Antibody variants against the kinase BtrW

The target is BtrW, a serine/threonine-protein kinase from Alphaproteobacteria. Its sequence is: MADSIRLDCIATESDVRDLLIDLRARLLAATLSVEDCGTIEIALAEALNNIVEHAFPSDAPGRIALRLHLSPARLRCELRDQGTALPGLAPPDSSLPELTGPPETLPEGGFGWSLIRTLTERLHYERHDGENRLTLEFNLRPS

The binder is an antibody Fv, starting from these chains: VH: QVQLVQSGAEVKKPGASVKVSCKAFGYTFTRYYIHWVRQAPGQGLEWVGWINSFSGFTNYAQKFQGRVTMTRDTSISTAYMELSRLRSDDTAVYYCARIDKKRTSLDIWGQGTMVTVSS VL: DIQMTQSPSSVSASVGDRVTIACRASESIGNNLNWYQQRPGKAPQLLIYAASNLHSGVPSRFSGSGSGTDFTLTINSLQPEDFATYYCQQFDPLKATFGGGTKLEIK

Structure prediction before any mutation:
Amino acid sequence: MADSIRLDCIATESDVRDLLIDLRARLLAATLSVEDCGTIEIALAEALNNIVEHAFPSDAPGRIALRLHLSPARLRCELRDQGTALPGLAPPDSSLPELTGPPETLPEGGFGWSLIRTLTERLHYERHDGENRLTLEFNLRPS
Amino acid sequence: QVQLVQSGAEVKKPGASVKVSCKAFGYTFTRYYIHWVRQAPGQGLEWVGWINSFSGFTNYAQKFQGRVTMTRDTSISTAYMELSRLRSDDTAVYYCARIDKKRTSLDIWGQGTMVTVSS
Amino acid sequence: DIQMTQSPSSVSASVGDRVTIACRASESIGNNLNWYQQRPGKAPQLLIYAASNLHSGVPSRFSGSGSGTDFTLTINSLQPEDFATYYCQQFDPLKATFGGGTKLEIK
């Protein structure tokens, strides 16, 4: 059974938090376990917050589109935005950066991306025609 | 000045609950995780859990699952840890500490809150 | 779960001595290892991150080394203010794990 769920928001902290509330309701309605919902929510919250922090100027936030493709064993999540590309056009390594300075000047990586990588089965990024697309895949517990 | 300021010492009886606050100053509260770490008298450091200040999501050490609740209020840049069904072996100093999501170290610690559980 | 073992549990040394403290992980953690100093009655403070990088304001007499499973903290020319307990720590990957600590006493 493959379902497509679509959620959109403006790239602000408050709108992302509202999207996450709706996401939880949709996942529970699709009968995912509480544990799988928690894993998915933690990973997506981190990915969405990265878009809010880095992809747009604070006075001109763009839109974020989230699509979920559900099958019996797997959830595939796609995040799309037209903001600034990820440095290096790839998700960062989980390794600690060797740089110093304020957090906003550090390369992507560290605790947050380590969280996303640990919680996902597959993580893929692509940039095409001014659009970022981040794909997160999760293995689901058997029902 | 970047700092975490915790609420004052607490004395509780077994079976009670305690709620410790941790207020952030001088940085963007929602860019960090807040970890809670405790230390019983004469003992080492024991991790209790973390809360993501942006999302409110939490992760607790198995030992505390079911007894600890971590929350935050972004409007006042404050994290909370509540521990219920207190026992004498919960007597400890409870610290909050922050971690930047782009780093893997706890760079700023609160001053600690002594919680004493005695009859 | 990754276990962190520190040795020795305590050490006594004189001002000016060189002291080495060991931390061992039960499986490889790369360079994902932090060191903290806790003076009596105070909160821990970050000393070294990513095995070998000094945190801002830490004196150069402190150094960290190692990778994989074996790590060391070295204090060259011990000073009276270095009387403290030292903890290693890592994230696995979402949980913090601390070593048991090494208490350094100044003679």

Numbering is sequential along each chain. The site on BtrW includes a helical stretch bearing Ile42 and the acidic Glu41, Glu46 and Glu53, a hydrophobic patch around Phe111, Leu115 and Leu119, and a mostly looped segment carrying Leu96, Leu99 and Leu106.

All structures and outcomes here are computed predictions, not experimental measurements. Each variant is compared with the template, the best design so far.

The first variant combines heavy-chain Y32H and R103G, and computed binding goes down sharply. In the template, heavy-chain Tyr32 only grazes target Pro103. Heavy-chain Arg103, in CDR-H3, lies against target Leu106, hydrogen-bonds to the target Gly101 backbone, and pairs its own backbone with that of target Phe111. The variant cannot be placed reliably on BtrW, and this comparison cannot divide the blame between the mutations.

With heavy-chain I99L, the modelled interface improves. Both side chains at this CDR-H3 position rest against target Phe111. Nearby, heavy-chain Thr104 gains packing and a hydrogen bond to the backbone of that phenylalanine, while heavy-chain Lys101 and Arg103 give up hydrogen bonds. Leucine branches farther from the backbone than isoleucine, which may let the loop settle better around the ring. This variant becomes the template.

I need to keep the two comparisons distinct: each is made against the starting design, and only I99L is carried forward.

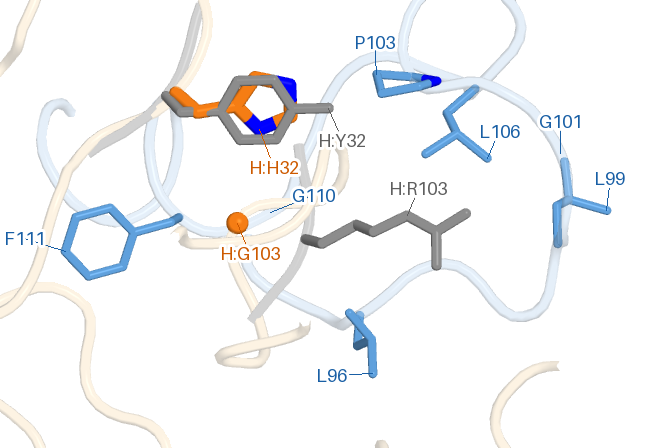
Heavy-chain Y32H and R103G are laid onto the template's pose near target Gly101, Pro103, Leu106 and Phe111, with old side chains gray, new ones orange and target residues blue. Throughout, dashed lines are the polar contacts of just the one model drawn; only those that persist from model to model count as bonds in the text.



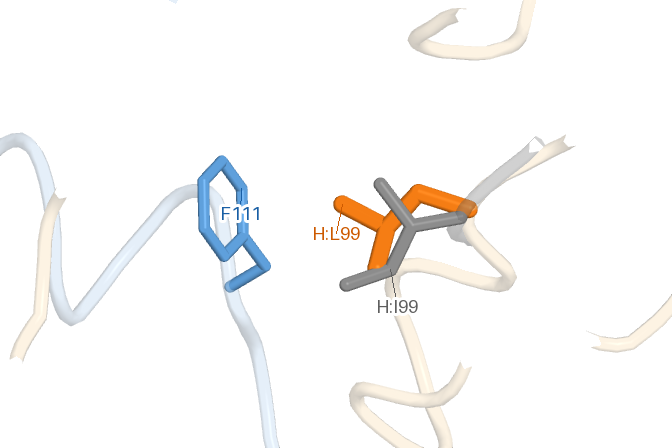
Heavy-chain I99L is shown beside target Phe111.

Pairing heavy-chain F57N with K101H brings a large predicted loss. Heavy-chain Phe57, in CDR-H2, covers target Glu41, Ile42 and Ala45, while heavy-chain Lys101 forms a salt bridge with target Glu46 and a backbone hydrogen bond with target Phe111. No dependable pose emerges for the variant. Asparagine offers less nonpolar surface, and histidine is shorter than lysine and mostly neutral, so either could be responsible.

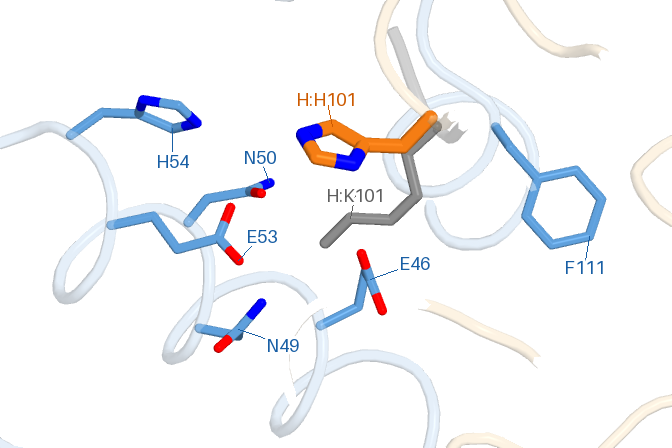
Heavy-chain K101H is overlaid on the template's pose near target Glu46, Asn50, Glu53 and Phe111.

The heavy-chain Y33L variant is expected to be a much weaker binder. This CDR-H1 tyrosine hydrogen-bonds to target Glu46 and presses against target Phe111. The new pose is uncertain, but leucine has neither the hydroxyl nor the ring, which plausibly matters where acidic and hydrophobic surfaces meet.

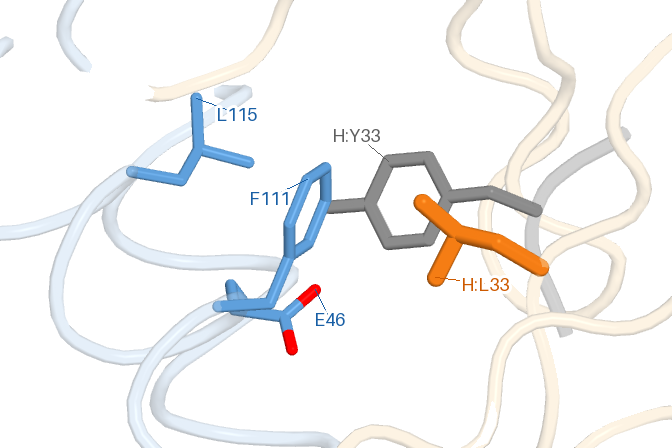
Heavy-chain Y33L is shown with target Glu46, Phe111 and Leu115.

Light-chain G30K is expected to enhance affinity. The CDR-L1 glycine makes no lasting contact, whereas lysine hydrogen-bonds to target Ser94 and the backbone of target Leu96. Its long side chain apparently extends the interface to this loop, and the mutation is kept.

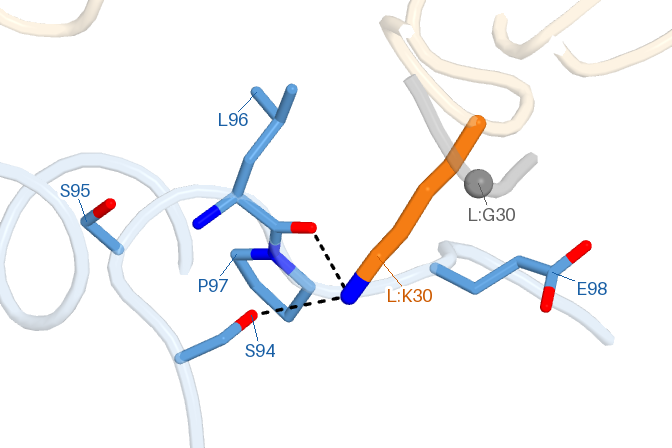
Light-chain G30K is shown beside target Ser94 through Glu98.

Heavy-chain F57L and T58A come next, and computed binding goes up. Heavy-chain Leu57 keeps the contacts with target Glu41 and Ile42 but drops target Ala45, and heavy-chain position 58 only brushes target Ile42 either way. An aromatic ring thus seems unnecessary here, although the contacts do not explain the gain. Both mutations join the template.

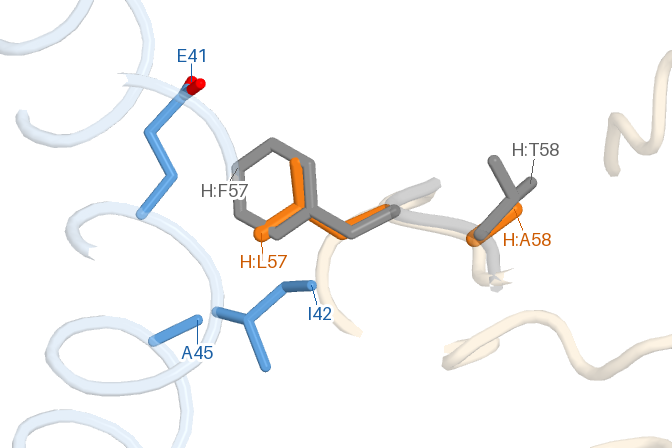
Heavy-chain F57L and T58A are shown with target Glu41, Ile42 and Ala45.

With heavy-chain R103G alone, the modelled interface deteriorates badly. The arginine now leans on target Pro103 and Leu106, and the glycine variant has no trustworthy pose. Glycine removes the side chain and frees the backbone, so it may leave CDR-H3 too flexible to hold its shape.

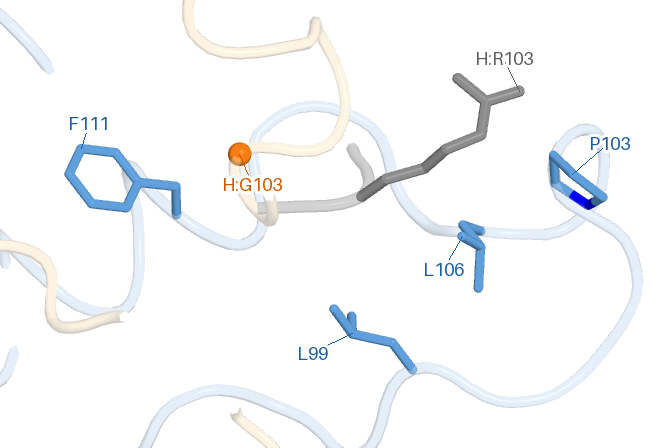
Heavy-chain R103G is laid onto the template's pose near target Leu99, Pro103, Leu106 and Phe111.

Heavy-chain N52D and S55A, both in CDR-H2, leave computed binding about level. The aspartate puts a negative charge near target Glu46, which the asparagine only skims, and the alanine stays in marginal contact with target Leu20 and Ala45. New light-chain contacts with target Leu96, Glu98 and Leu99 might offset the repulsion. The template stays.

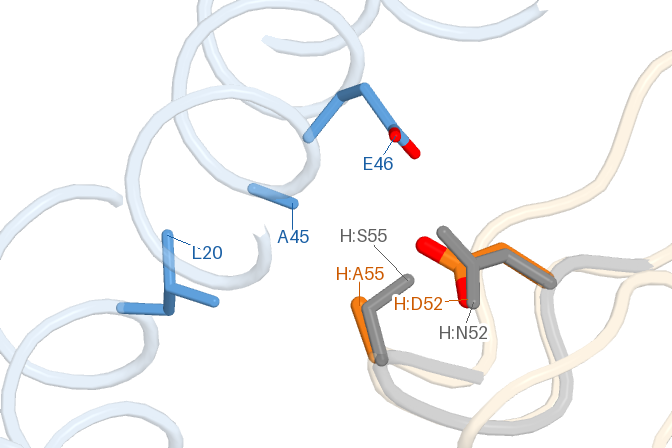
Heavy-chain N52D and S55A are shown with target Leu20, Ala45 and Glu46.

Heavy-chain Y33L, made on the current template, again gives a large predicted loss. The antibody adopts a different pose, with the leucine against target Ile42 in place of the tyrosine's contacts with target Glu46 and Phe111. This suggests that the tyrosine helps set the binding orientation.

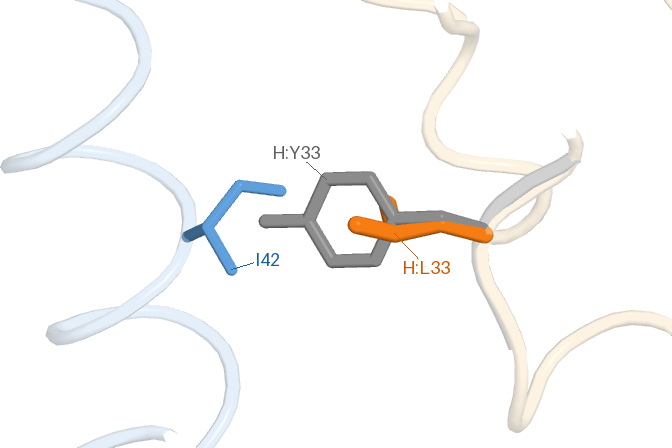
Heavy-chain Y33L is shown near target Ile42, with the old binder laid onto the new pose.

Together, light-chain Y49F, F91L and A96S yield a predicted gain. At light-chain framework position 49, a tyrosine that scarcely reaches target Leu106 becomes a phenylalanine resting on target Leu99, a good nonpolar match. In CDR-L3, light-chain Leu91 retains contact with target Phe111, and light-chain Ser96, like the alanine, has no persistent partner. Light-chain Pro93 and Leu94 add contacts with target Phe111 and Thr118, respectively. No single mutation can be credited, and all three are carried forward.

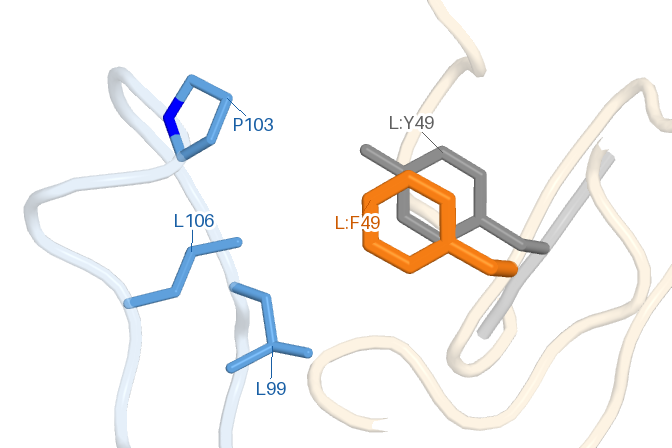
Light-chain Y49F is shown with target Leu99, Pro103 and Leu106.

Light-chain L94Y is expected to reduce affinity. The leucine nestles among target Leu115, Thr118 and Leu119, but tyrosine keeps only the last. Heavy-chain Trp50 and light-chain Leu91 also lose target Phe111, and heavy-chain Tyr33 loses target Leu115. The larger ring probably disturbs the fit across this patch.

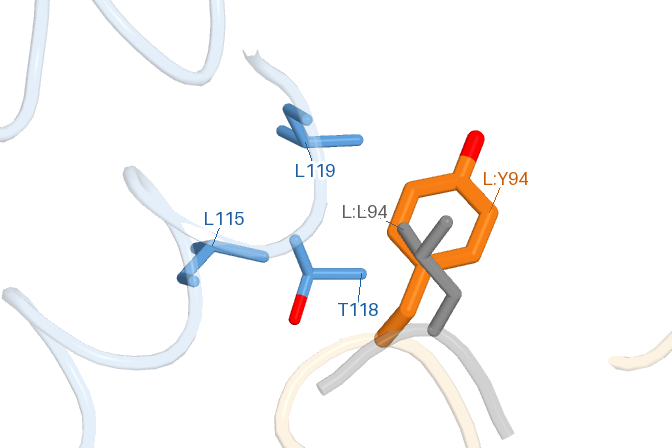
Light-chain L94Y is shown with target Leu115, Thr118 and Leu119.

Heavy-chain T104S with light-chain A50G makes little difference to predicted affinity. The serine loses the threonine's hydrogen bond and most of its contact with target Phe111, and the CDR-L2 glycine loses the alanine's faint contacts with target Leu96 and Leu99. These interactions seem dispensable, but neither mutation is kept.

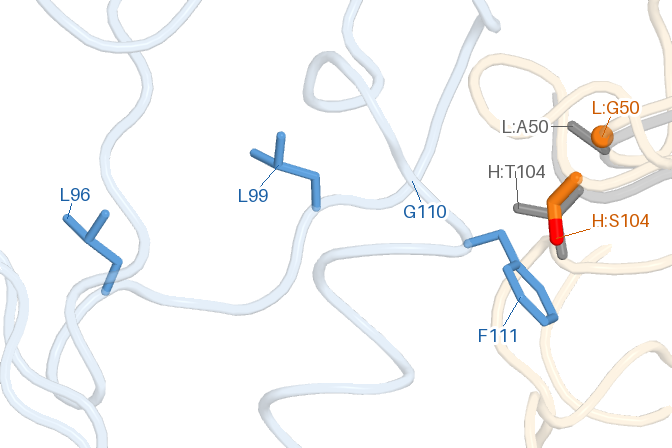
Heavy-chain T104S and light-chain A50G are shown with target Leu96, Leu99, Gly110 and Phe111.

With heavy-chain L99Y, computed binding goes down steeply. Tyrosine still meets target Phe111, but heavy-chain Lys101 loses its backbone hydrogen bond and packing there, and heavy-chain Tyr33 loses target Leu115. A space that accepts isoleucine and favors leucine appears too tight for tyrosine.

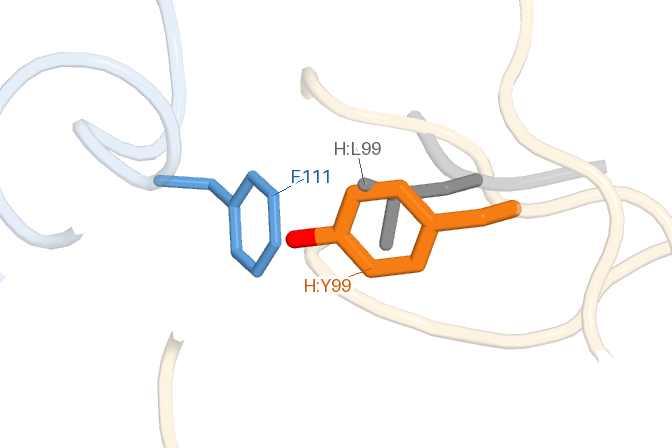
Heavy-chain L99Y is shown beside target Phe111.

Heavy-chain R103T leaves predicted binding essentially unchanged, and the template stays. Arginine lies against target Leu106, while threonine only skirts target Pro103 and Leu106. Since threonine is tolerated and glycine is not, loop conformation probably matters more here than charge or reach.

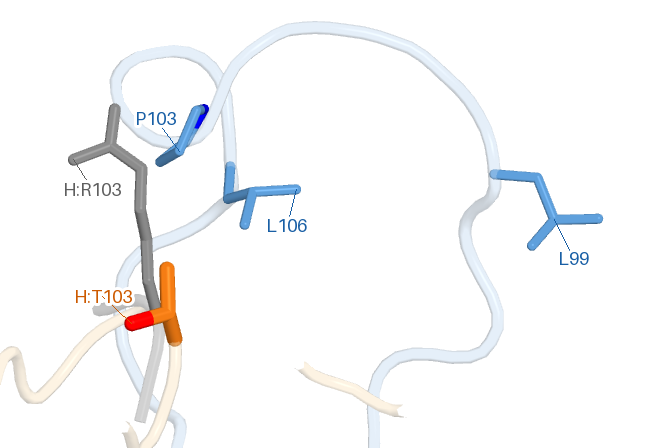
Heavy-chain R103T is shown with target Leu99, Pro103 and Leu106.

The best design carries heavy-chain F57L, T58A and I99L with light-chain G30K, Y49F, F91L and A96S, and is expected to be a much stronger binder than the start. Its sequence is: VH: QVQLVQSGAEVKKPGASVKVSCKAFGYTFTRYYIHWVRQAPGQGLEWVGWINSFSGLANYAQKFQGRVTMTRDTSISTAYMELSRLRSDDTAVYYCARLDKKRTSLDIWGQGTMVTVSS VL: DIQMTQSPSSVSASVGDRVTIACRASESIKNNLNWYQQRPGKAPQLLIFAASNLHSGVPSRFSGSGSGTDFTLTINSLQPEDFATYYCQQLDPLKSTFGGGTKLEIK

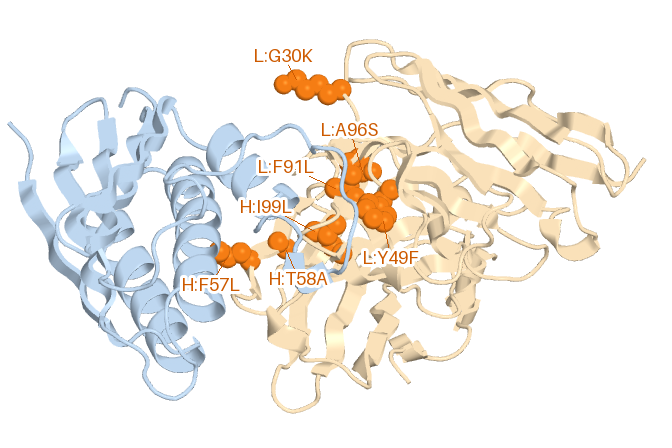
The final complex is shown with the target pale blue, the binder pale orange and side chains that differ from the start as orange spheres.

The predictions favor a snug hydrophobic enclosure of target Phe111 and Leu115, built from heavy-chain Tyr33, Trp50 and Leu99 and light-chain Leu91, Pro93 and Leu94. Beside it, target Glu46 takes a hydrogen bond from heavy-chain Tyr33 and a salt bridge from heavy-chain Lys101, although the lysine is never tested alone. At the edges, they favor a long hydrogen-bond donor at light-chain position 30 and, on the evidence of combined mutations, nonpolar side chains at heavy-chain 57 and light-chain 49. They argue against leucine at heavy-chain 33, bulky tyrosine at heavy-chain 99 or light-chain 94, and glycine at heavy-chain 103.